# Reading a minibinder's interface with UPF0738 protein AN957_08970

The surface covered by this binder runs across a set of strands, over neighbouring loops and onto a helical region. It belongs to UPF0738 protein AN957_08970, from Bacillaceae. The strands offer aliphatic side chains and tyrosine rings, while the loops are polar and often charged.

Target sequence: MKKKIKIINAEWNKNEELVLHVEEGASILEMKPMGQMLVDSDQLAFIYVVDKDDEYTYISIPESTWPKLKNALENCTAIYITDQNEQLLLTDFHEELSYLIENIKGNSNYGEVMVEKVEALFV

Starting minibinder, 88 residues: MSEIIEEAREAIREAEEFLQSVKENGGEFDFAELEPDFFKLAAARDKLARALATGEAGEYKAEIKSLSAQIGNLSDRLEKLIRIVLRQ

Co-folded model of the target and the binder:
Amino acid sequence: MKKKIKIINAEWNKNEELVLHVEEGASILEMKPMGQMLVDSDQLAFIYVVDKDDEYTYISIPESTWPKLKNALENCTAIYITDQNEQLLLTDFHEELSYLIENIKGNSNYGEVMVEKVEALFV
Amino acid sequence: MSEIIEEAREAIREAEEFLQSVKENGGEFDFAELEPDFFKLAAARDKLARALATGEAGEYKAEIKSLSAQIGNLSDRLEKLIRIVLRQ
């Protein structure tokens, strides 16, 4: 089974940067950001890919966090993940998210619900 | 420029071979083969997009747009397979 880690909360830090909290029990130690994203239209989530121990790990970023992602994208703010012990910058996040939004717009391959929600919030 | 184009063609060829294998095996596939194929397509897409954005495509602009469209289609198809595995 391929490892998937869920984001359960999003908060702004004191520098107004976005911090995404991984689910309890998950460790981000030694993860390296891959600068690549994909879409999980069935779960209404964006996926950010990291490398851990020469394997890909998929960070699931659910719809509940998207209003804050929109603000981060508009303000060009840095986005991190944290497990409460470590913090990791998600490189190329703005470029990748912007690409996904453009690819989803009007694209029935992602399903009507995903397209509608993305267009309503990010477009 | 010819290097970026050849890289894109190789990524396309490998993804097409993988998808054909999935079809021939009744939908079964090796996830360890899927991941490198998908991310090689993603890397090629990014290089082609940068070439178009910076004006470096030159006489290859039409070919790069055609390759980008092919990559987009294959990436969507491989991404669906990734989602199946991640759901489990």

Nobody has measured binding here: every structure and every outcome is a computational prediction.

Helix 2 of the binder reaches from target Lys2, Tyr56 and Tyr58 to target Glu96 and Tyr99. Helix 3 passes target Tyr110, crosses target Leu38 and ends near target Asp40 and Asp42. Each design below makes one edit to the working design, meaning the best binder so far.

## Along the strands

Does p.Phe38Ile give the binder better predicted affinity than the starting design has?

Result: No, far poorer predicted affinity. Binder Phe38, in helix 2, only grazes target Leu38, yet with isoleucine the binder cannot be placed reliably. So light a contact does not explain so large a loss.

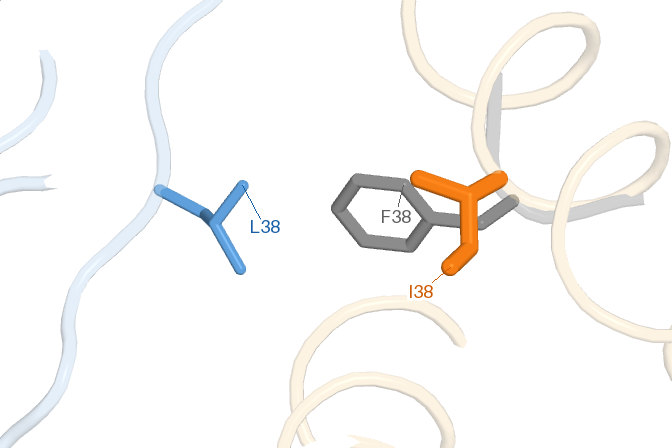
The p.Phe38Ile variant laid onto the earlier pose beside target Leu38, with the old side chain gray, the new one orange and the target blue. Each close-up shows one of several predicted models, with close polar atoms joined by dashes; the description keeps to bonds found in a majority of the models.

Does p.Glu35Tyr hurt or help binding?

Result: It is predicted to hurt. Binder Glu35, also in helix 2, forms a salt bridge with target Lys2, rests against target Tyr56 and hydrogen-bonds to target Tyr58. Tyrosine leaves the binding pose uncertain; a bulky neutral ring probably cannot reproduce what the carboxylate does.

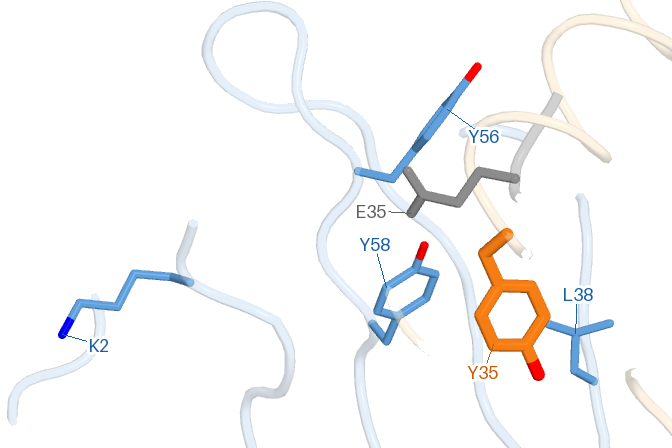
The p.Glu35Tyr edit among target Lys2, Leu38, Tyr56 and Tyr58.

Is binding lost with p.Arg83Ala?

Result: No, a large gain is predicted. Binder Arg83, in helix 3, lies against target Asp40 without forming a salt bridge, and alanine keeps that contact. Perhaps the long side chain costs space and flexibility without earning a charge pair. This becomes the working design.

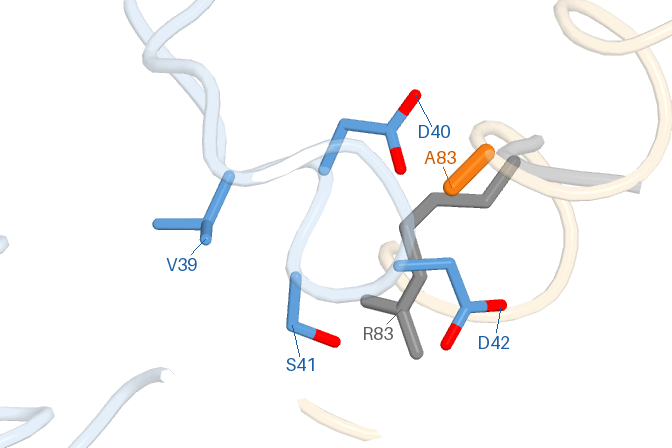
The p.Arg83Ala edit beside target Val39, Asp40, Ser41 and Asp42.

## The middle of each binding helix

Does p.Lys80Leu give better affinity than the working design has?

Result: No, the computed affinity is much poorer. Binder Lys80, in helix 3, touches target Asn109 and hydrogen-bonds to its backbone. With leucine, no dependable pose emerges, plausibly because a hydrocarbon side chain offers this polar loop no hydrogen bond.

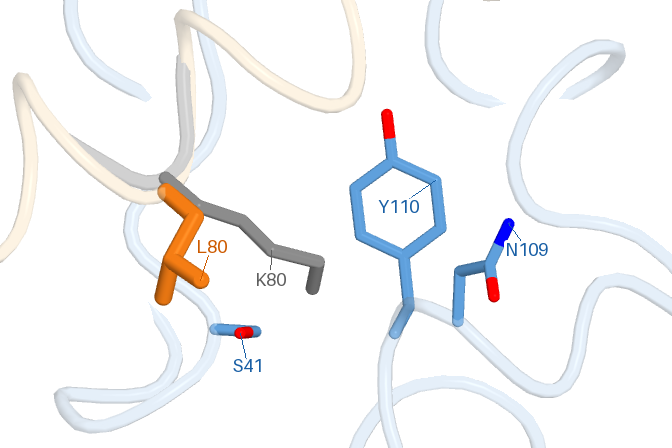
The p.Lys80Leu variant overlaid on the earlier pose, with target Ser41, Asn109 and Tyr110.

Would you say p.Phe38Leu hurts or helps?

Result: It hurts predicted binding severely. In the working design, binder Phe38 sits against target Leu38; with leucine, the binder's placement is doubtful. Both aliphatic replacements fare badly, suggesting that the ring's shape matters beyond being hydrophobic, whether at the interface or within the binder.

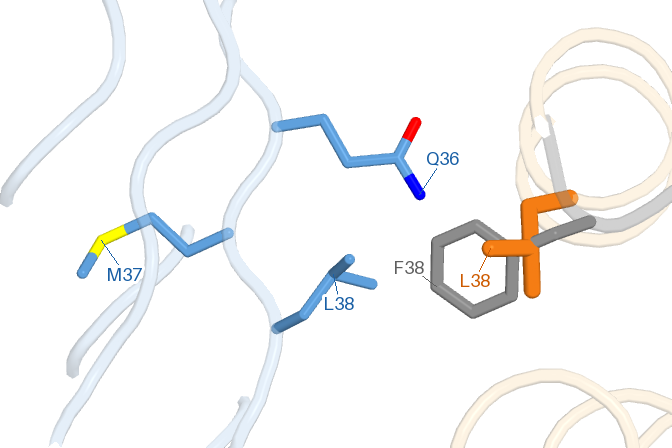
The p.Phe38Leu edit near target Gln36, Met37 and Leu38.

Does the binder lose binding with p.Asn73Asp?

Result: No, predicted binding is preserved. Neither side chain keeps a steady contact with the target from this helix 3 position, which may be why the added charge matters little. The working design keeps asparagine.

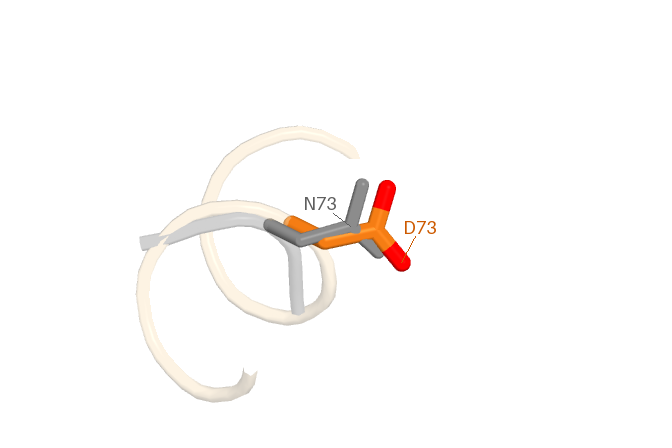
The p.Asn73Asp edit, with no target residue near enough to draw.

Does p.Arg45Asn improve affinity for the target?

Result: No, poorer affinity is expected. Binder Arg45, in helix 2, pairs its charge with target Glu96 and leans on target Tyr99. Asparagine hydrogen-bonds to that tyrosine but gives up the salt bridge, and binder Asp46 loses its hydrogen bond to target Gln36. The new bond apparently cannot cover these losses.

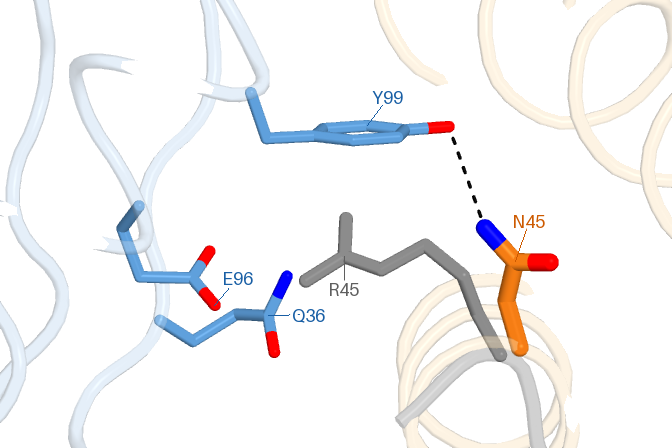
The p.Arg45Asn edit with target Gln36, Glu96 and Tyr99.

## Around target Tyr58

Is p.Leu86Gln a help or a hindrance to binding?

Result: A major hindrance, as modelled. Binder Leu86, near the end of helix 3, rests on the ring of target Tyr58. Glutamine yields no trustworthy pose, and its polar amide is probably a poor substitute in this hydrophobic contact.

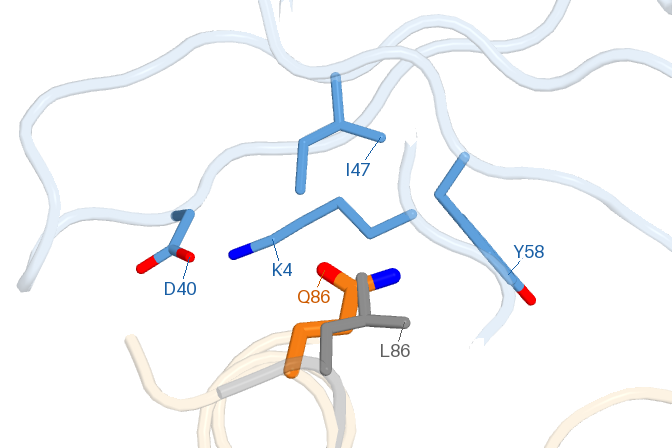
The p.Leu86Gln variant laid onto the earlier pose, with target Lys4, Asp40, Ile47 and Tyr58.

Is binding lost with p.Leu86Trp?

Result: Yes, predicted binding declines sharply. Tryptophan keeps leucine's contact with target Tyr58 and adds target Lys4, Leu38, Asp40 and Ile47. However, binder Glu79, Ile82 and Ala83 lose their contacts with target Val39, Tyr58 and Asp40, respectively. The large ring seems to gain its own contacts by displacing the rest of the helix.

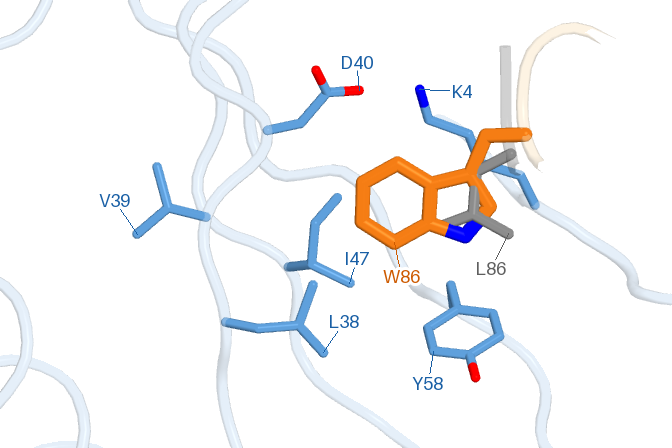
The p.Leu86Trp edit among target Lys4, Leu38, Val39, Asp40, Ile47 and Tyr58.

Does p.Glu35Asp bring better affinity than the working design has?

Result: No, far poorer affinity is predicted. Binder Glu35 here touches target Tyr56 and hydrogen-bonds to target Tyr58, whereas aspartate leaves the pose unresolved. Since the charge is unchanged and the chain is one carbon shorter, reach is the likely issue.

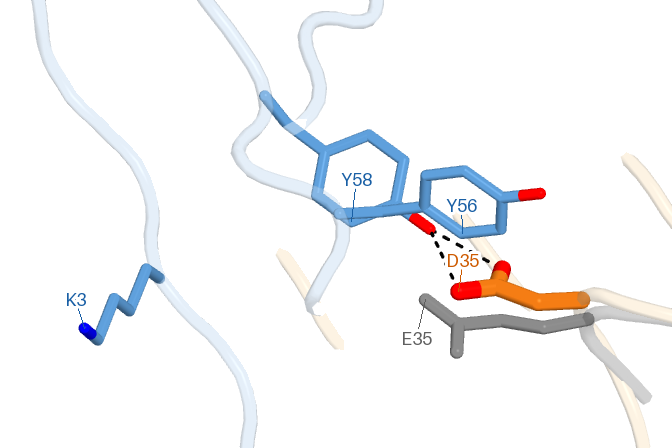
The p.Glu35Asp edit beside target Lys3, Tyr56 and Tyr58.

Will p.Phe31Tyr hurt binding or help it?

Result: It hurts greatly in the prediction. Binder Phe31, in helix 2, lies against target Tyr58, and the tyrosine variant cannot be positioned with confidence. The only addition is a hydroxyl, which may be poorly accommodated at the ring's tip, though the contacts cannot confirm this.

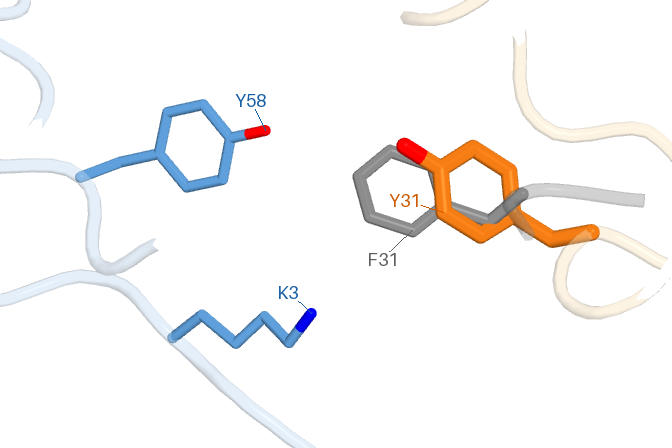
The p.Phe31Tyr variant overlaid on the earlier pose, with target Lys3 and Tyr58.

## Helix 3 and the polar loops

Does p.Arg87Asn cost any binding?

Result: No, predicted binding rises substantially. Binder Arg87 touches target Asp42 and Gln43, forming a salt bridge with the aspartate. Asparagine still touches target Gln43, but trades the bridge for hydrogen bonds to target Lys4 and Asp40. A short amide that both donates and accepts may fasten the helix end better. The edit joins Ala83 in the working design.

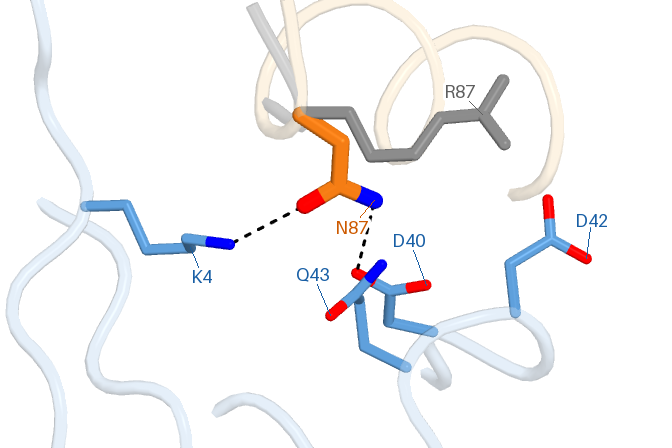
The p.Arg87Asn edit with target Lys4, Asp40, Asp42 and Gln43.

Does p.Asp76Ser give better affinity than this new working design has?

Result: Yes, better computed affinity. Binder Asp76 hydrogen-bonds to target Asn103, Asn107 and Tyr110; serine bonds to target Asn109 instead and stays against the tyrosine. The backbone of binder Gly72 gains a hydrogen bond to target Asn103, and binder Lys80 gains a salt bridge with target Asp42.

In exchange, binder Glu79 loses its bond to the backbone of target Val39, and binder Ile82 leaves target Tyr58. The smaller residue may let the helix settle more favorably overall. Serine is carried forward.

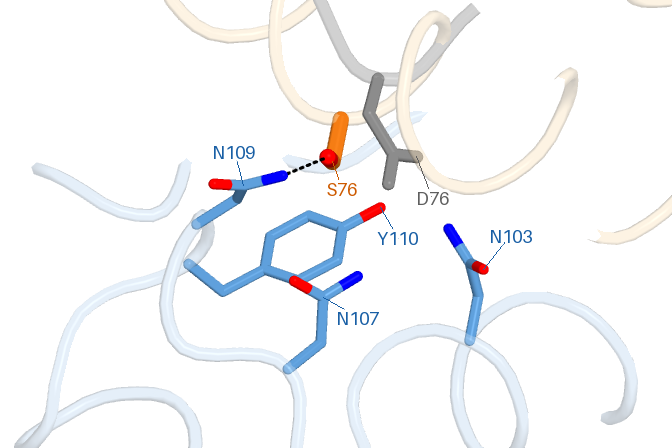
The p.Asp76Ser edit among target Asn103, Asn107, Asn109 and Tyr110.

## Helix 2 beside target Gln36

Does p.Phe39Met help binding, or hurt it?

Result: Neither, by the prediction. Binder Phe39 contacts target Gln36, Val49 and Tyr56, while methionine retains only the tyrosine. The ring's other contacts apparently add little, but with no gain the working design keeps phenylalanine.

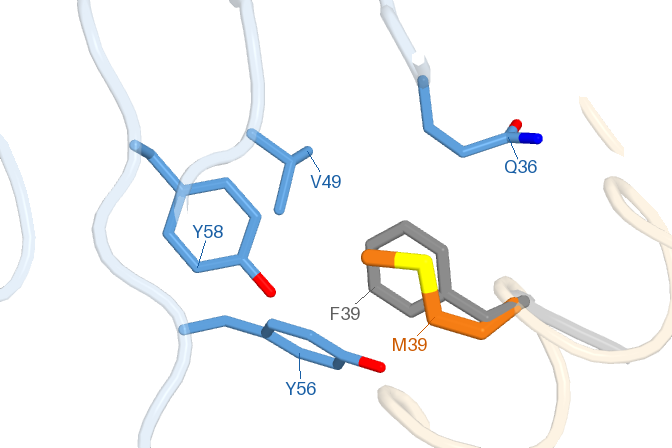
The p.Phe39Met edit near target Gln36, Val49, Tyr56 and Tyr58.

Is binding lost with p.Ala42Leu?

Result: No, modelled binding holds about level. Binder Ala42 just brushes target Gln36, and leucine makes fuller contact. Binder Phe39 also reaches target Tyr58, and binder Arg45 hydrogen-bonds to target Gln36. These extra contacts bring no clear benefit, and the edit is left behind.

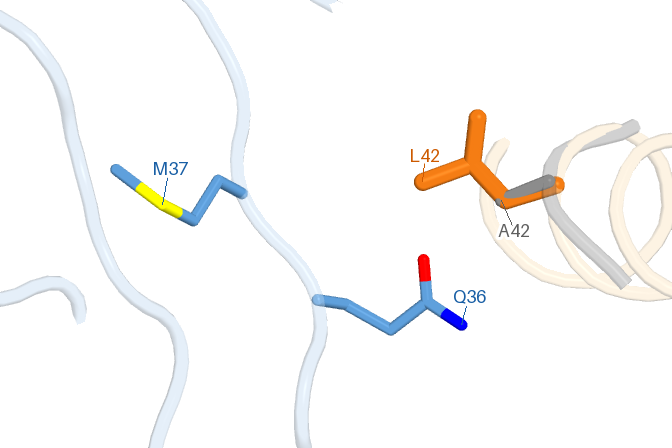
The p.Ala42Leu edit beside target Gln36 and Met37.

## Around target Asn109

Does p.Lys80Asn raise affinity above that of the working design?

Result: No, predicted affinity is about equal. Asparagine keeps lysine's hydrogen bond to target Ser41 and replaces the salt bridge to target Asp42 with a bond to the backbone of target Asn109, a residue that binder Arg77 now touches too. Taken with the leucine design, this suggests that hydrogen bonding matters more here than charge. Lysine stays.

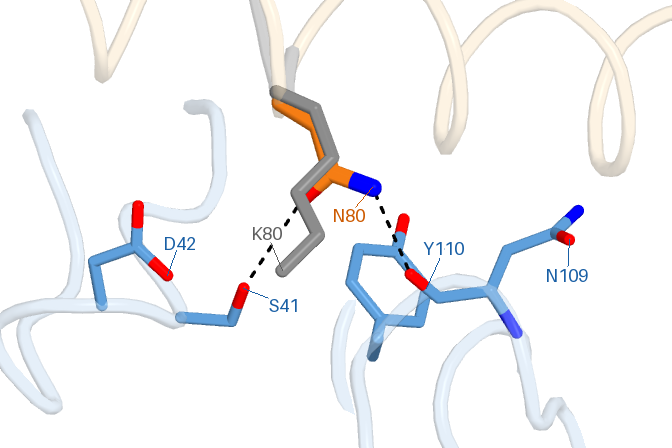
The p.Lys80Asn edit with target Ser41, Asp42, Asn109 and Tyr110.

Would you expect p.Ser76Thr to hurt or help?

Result: It hurts computed binding. Threonine remains against target Tyr110, but hydrogen-bonds to it and to target Asn103 in place of target Asn109. The contacts that binder Gly72 and Lys80 gained with serine vanish, while those that binder Glu79 and Ile82 lost return. This resembles the aspartate arrangement, supporting the idea that serine's small size is what counts.

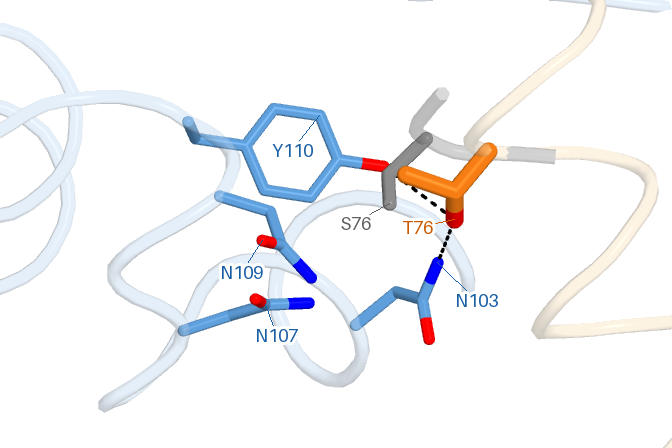
The p.Ser76Thr edit among target Asn103, Asn107, Asn109 and Tyr110.

Does binding fall with p.Arg77Phe?

Result: No, it is predicted to be preserved. Binder Arg77, in helix 3, scarcely reaches target Asn109, whereas phenylalanine lies against it. Binder Asn73 gains a hydrogen bond to the same residue, and binder Glu79 one to the backbone of target Val39. The contacts do not explain why no gain follows, and arginine is retained.

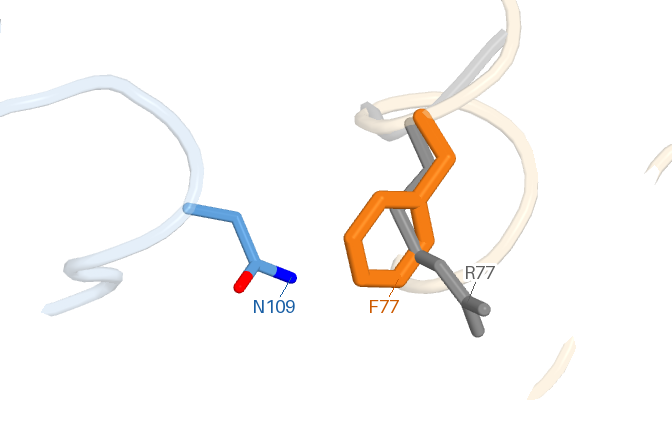
The p.Arg77Phe edit next to target Asn109.

## By the target's N terminus

Does p.Phe31Trp give better affinity than the working design has?

Result: No, about equal affinity is expected. Both rings rest against target Lys2 and Tyr58. With tryptophan, binder Phe39 also meets target Tyr58, and binder Glu79 bonds to the backbone of target Val39. A larger ring fits, so size alone is unlikely to explain the tyrosine outcome, although that comes from an earlier working design. Phenylalanine stays.

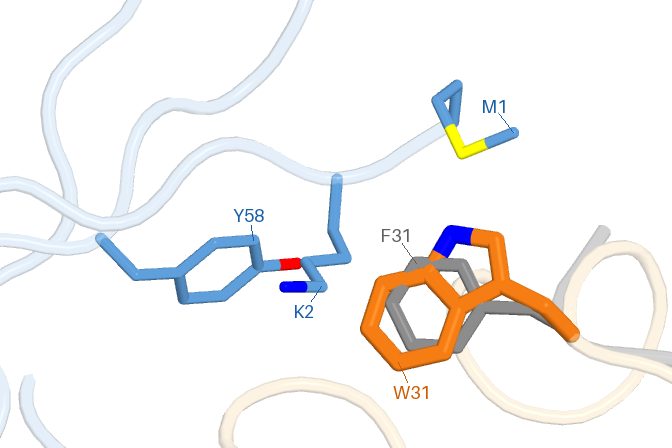
The p.Phe31Trp edit beside target Met1, Lys2 and Tyr58.

## The whole interface

The best design overall combines p.Arg83Ala, p.Arg87Asn and p.Asp76Ser. It is predicted to bind far better than the start, and its interface is modelled with confidence.

Final sequence: MSEIIEEAREAIREAEEFLQSVKENGGEFDFAELEPDFFKLAAARDKLARALATGEAGEYKAEIKSLSAQIGNLSSRLEKLIAIVLNQ

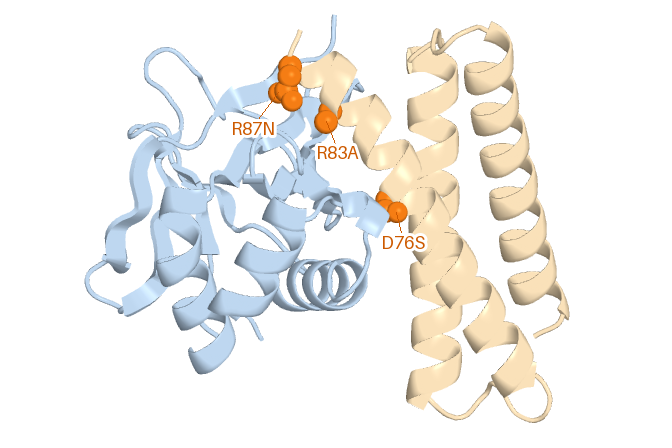
The final complex, with the target pale blue, the binder pale orange and the side chains that differ from the start as orange spheres.

What, then, does this target want from a binder? Over the strands, the predictions favor closely fitted side chains: binder Phe38 on target Leu38, binder Leu86 on target Tyr58, and phenylalanine or tryptophan at binder position 31. They also favor two long charged residues, binder Glu35 reaching target Tyr58 and binder Arg45 pairing with target Glu96.

Where helix 3 meets polar surface, they favor small or hydrogen-bonding residues: serine at binder position 76, lysine or asparagine at 80, alanine at 83 and asparagine at 87. Binder positions 39, 42, 73 and 77 tolerate the one replacement tried at each.

The predictions argue against isoleucine or leucine at binder position 38, tyrosine at 31, aspartate or tyrosine at 35, asparagine at 45, aspartate or threonine at 76, leucine at 80, and glutamine or tryptophan at 86. They also disfavor arginine at 83 and 87, despite the target aspartates nearby. On this surface, an opposite charge or an extra contact seems worthwhile only if the rest of the helix still sits well.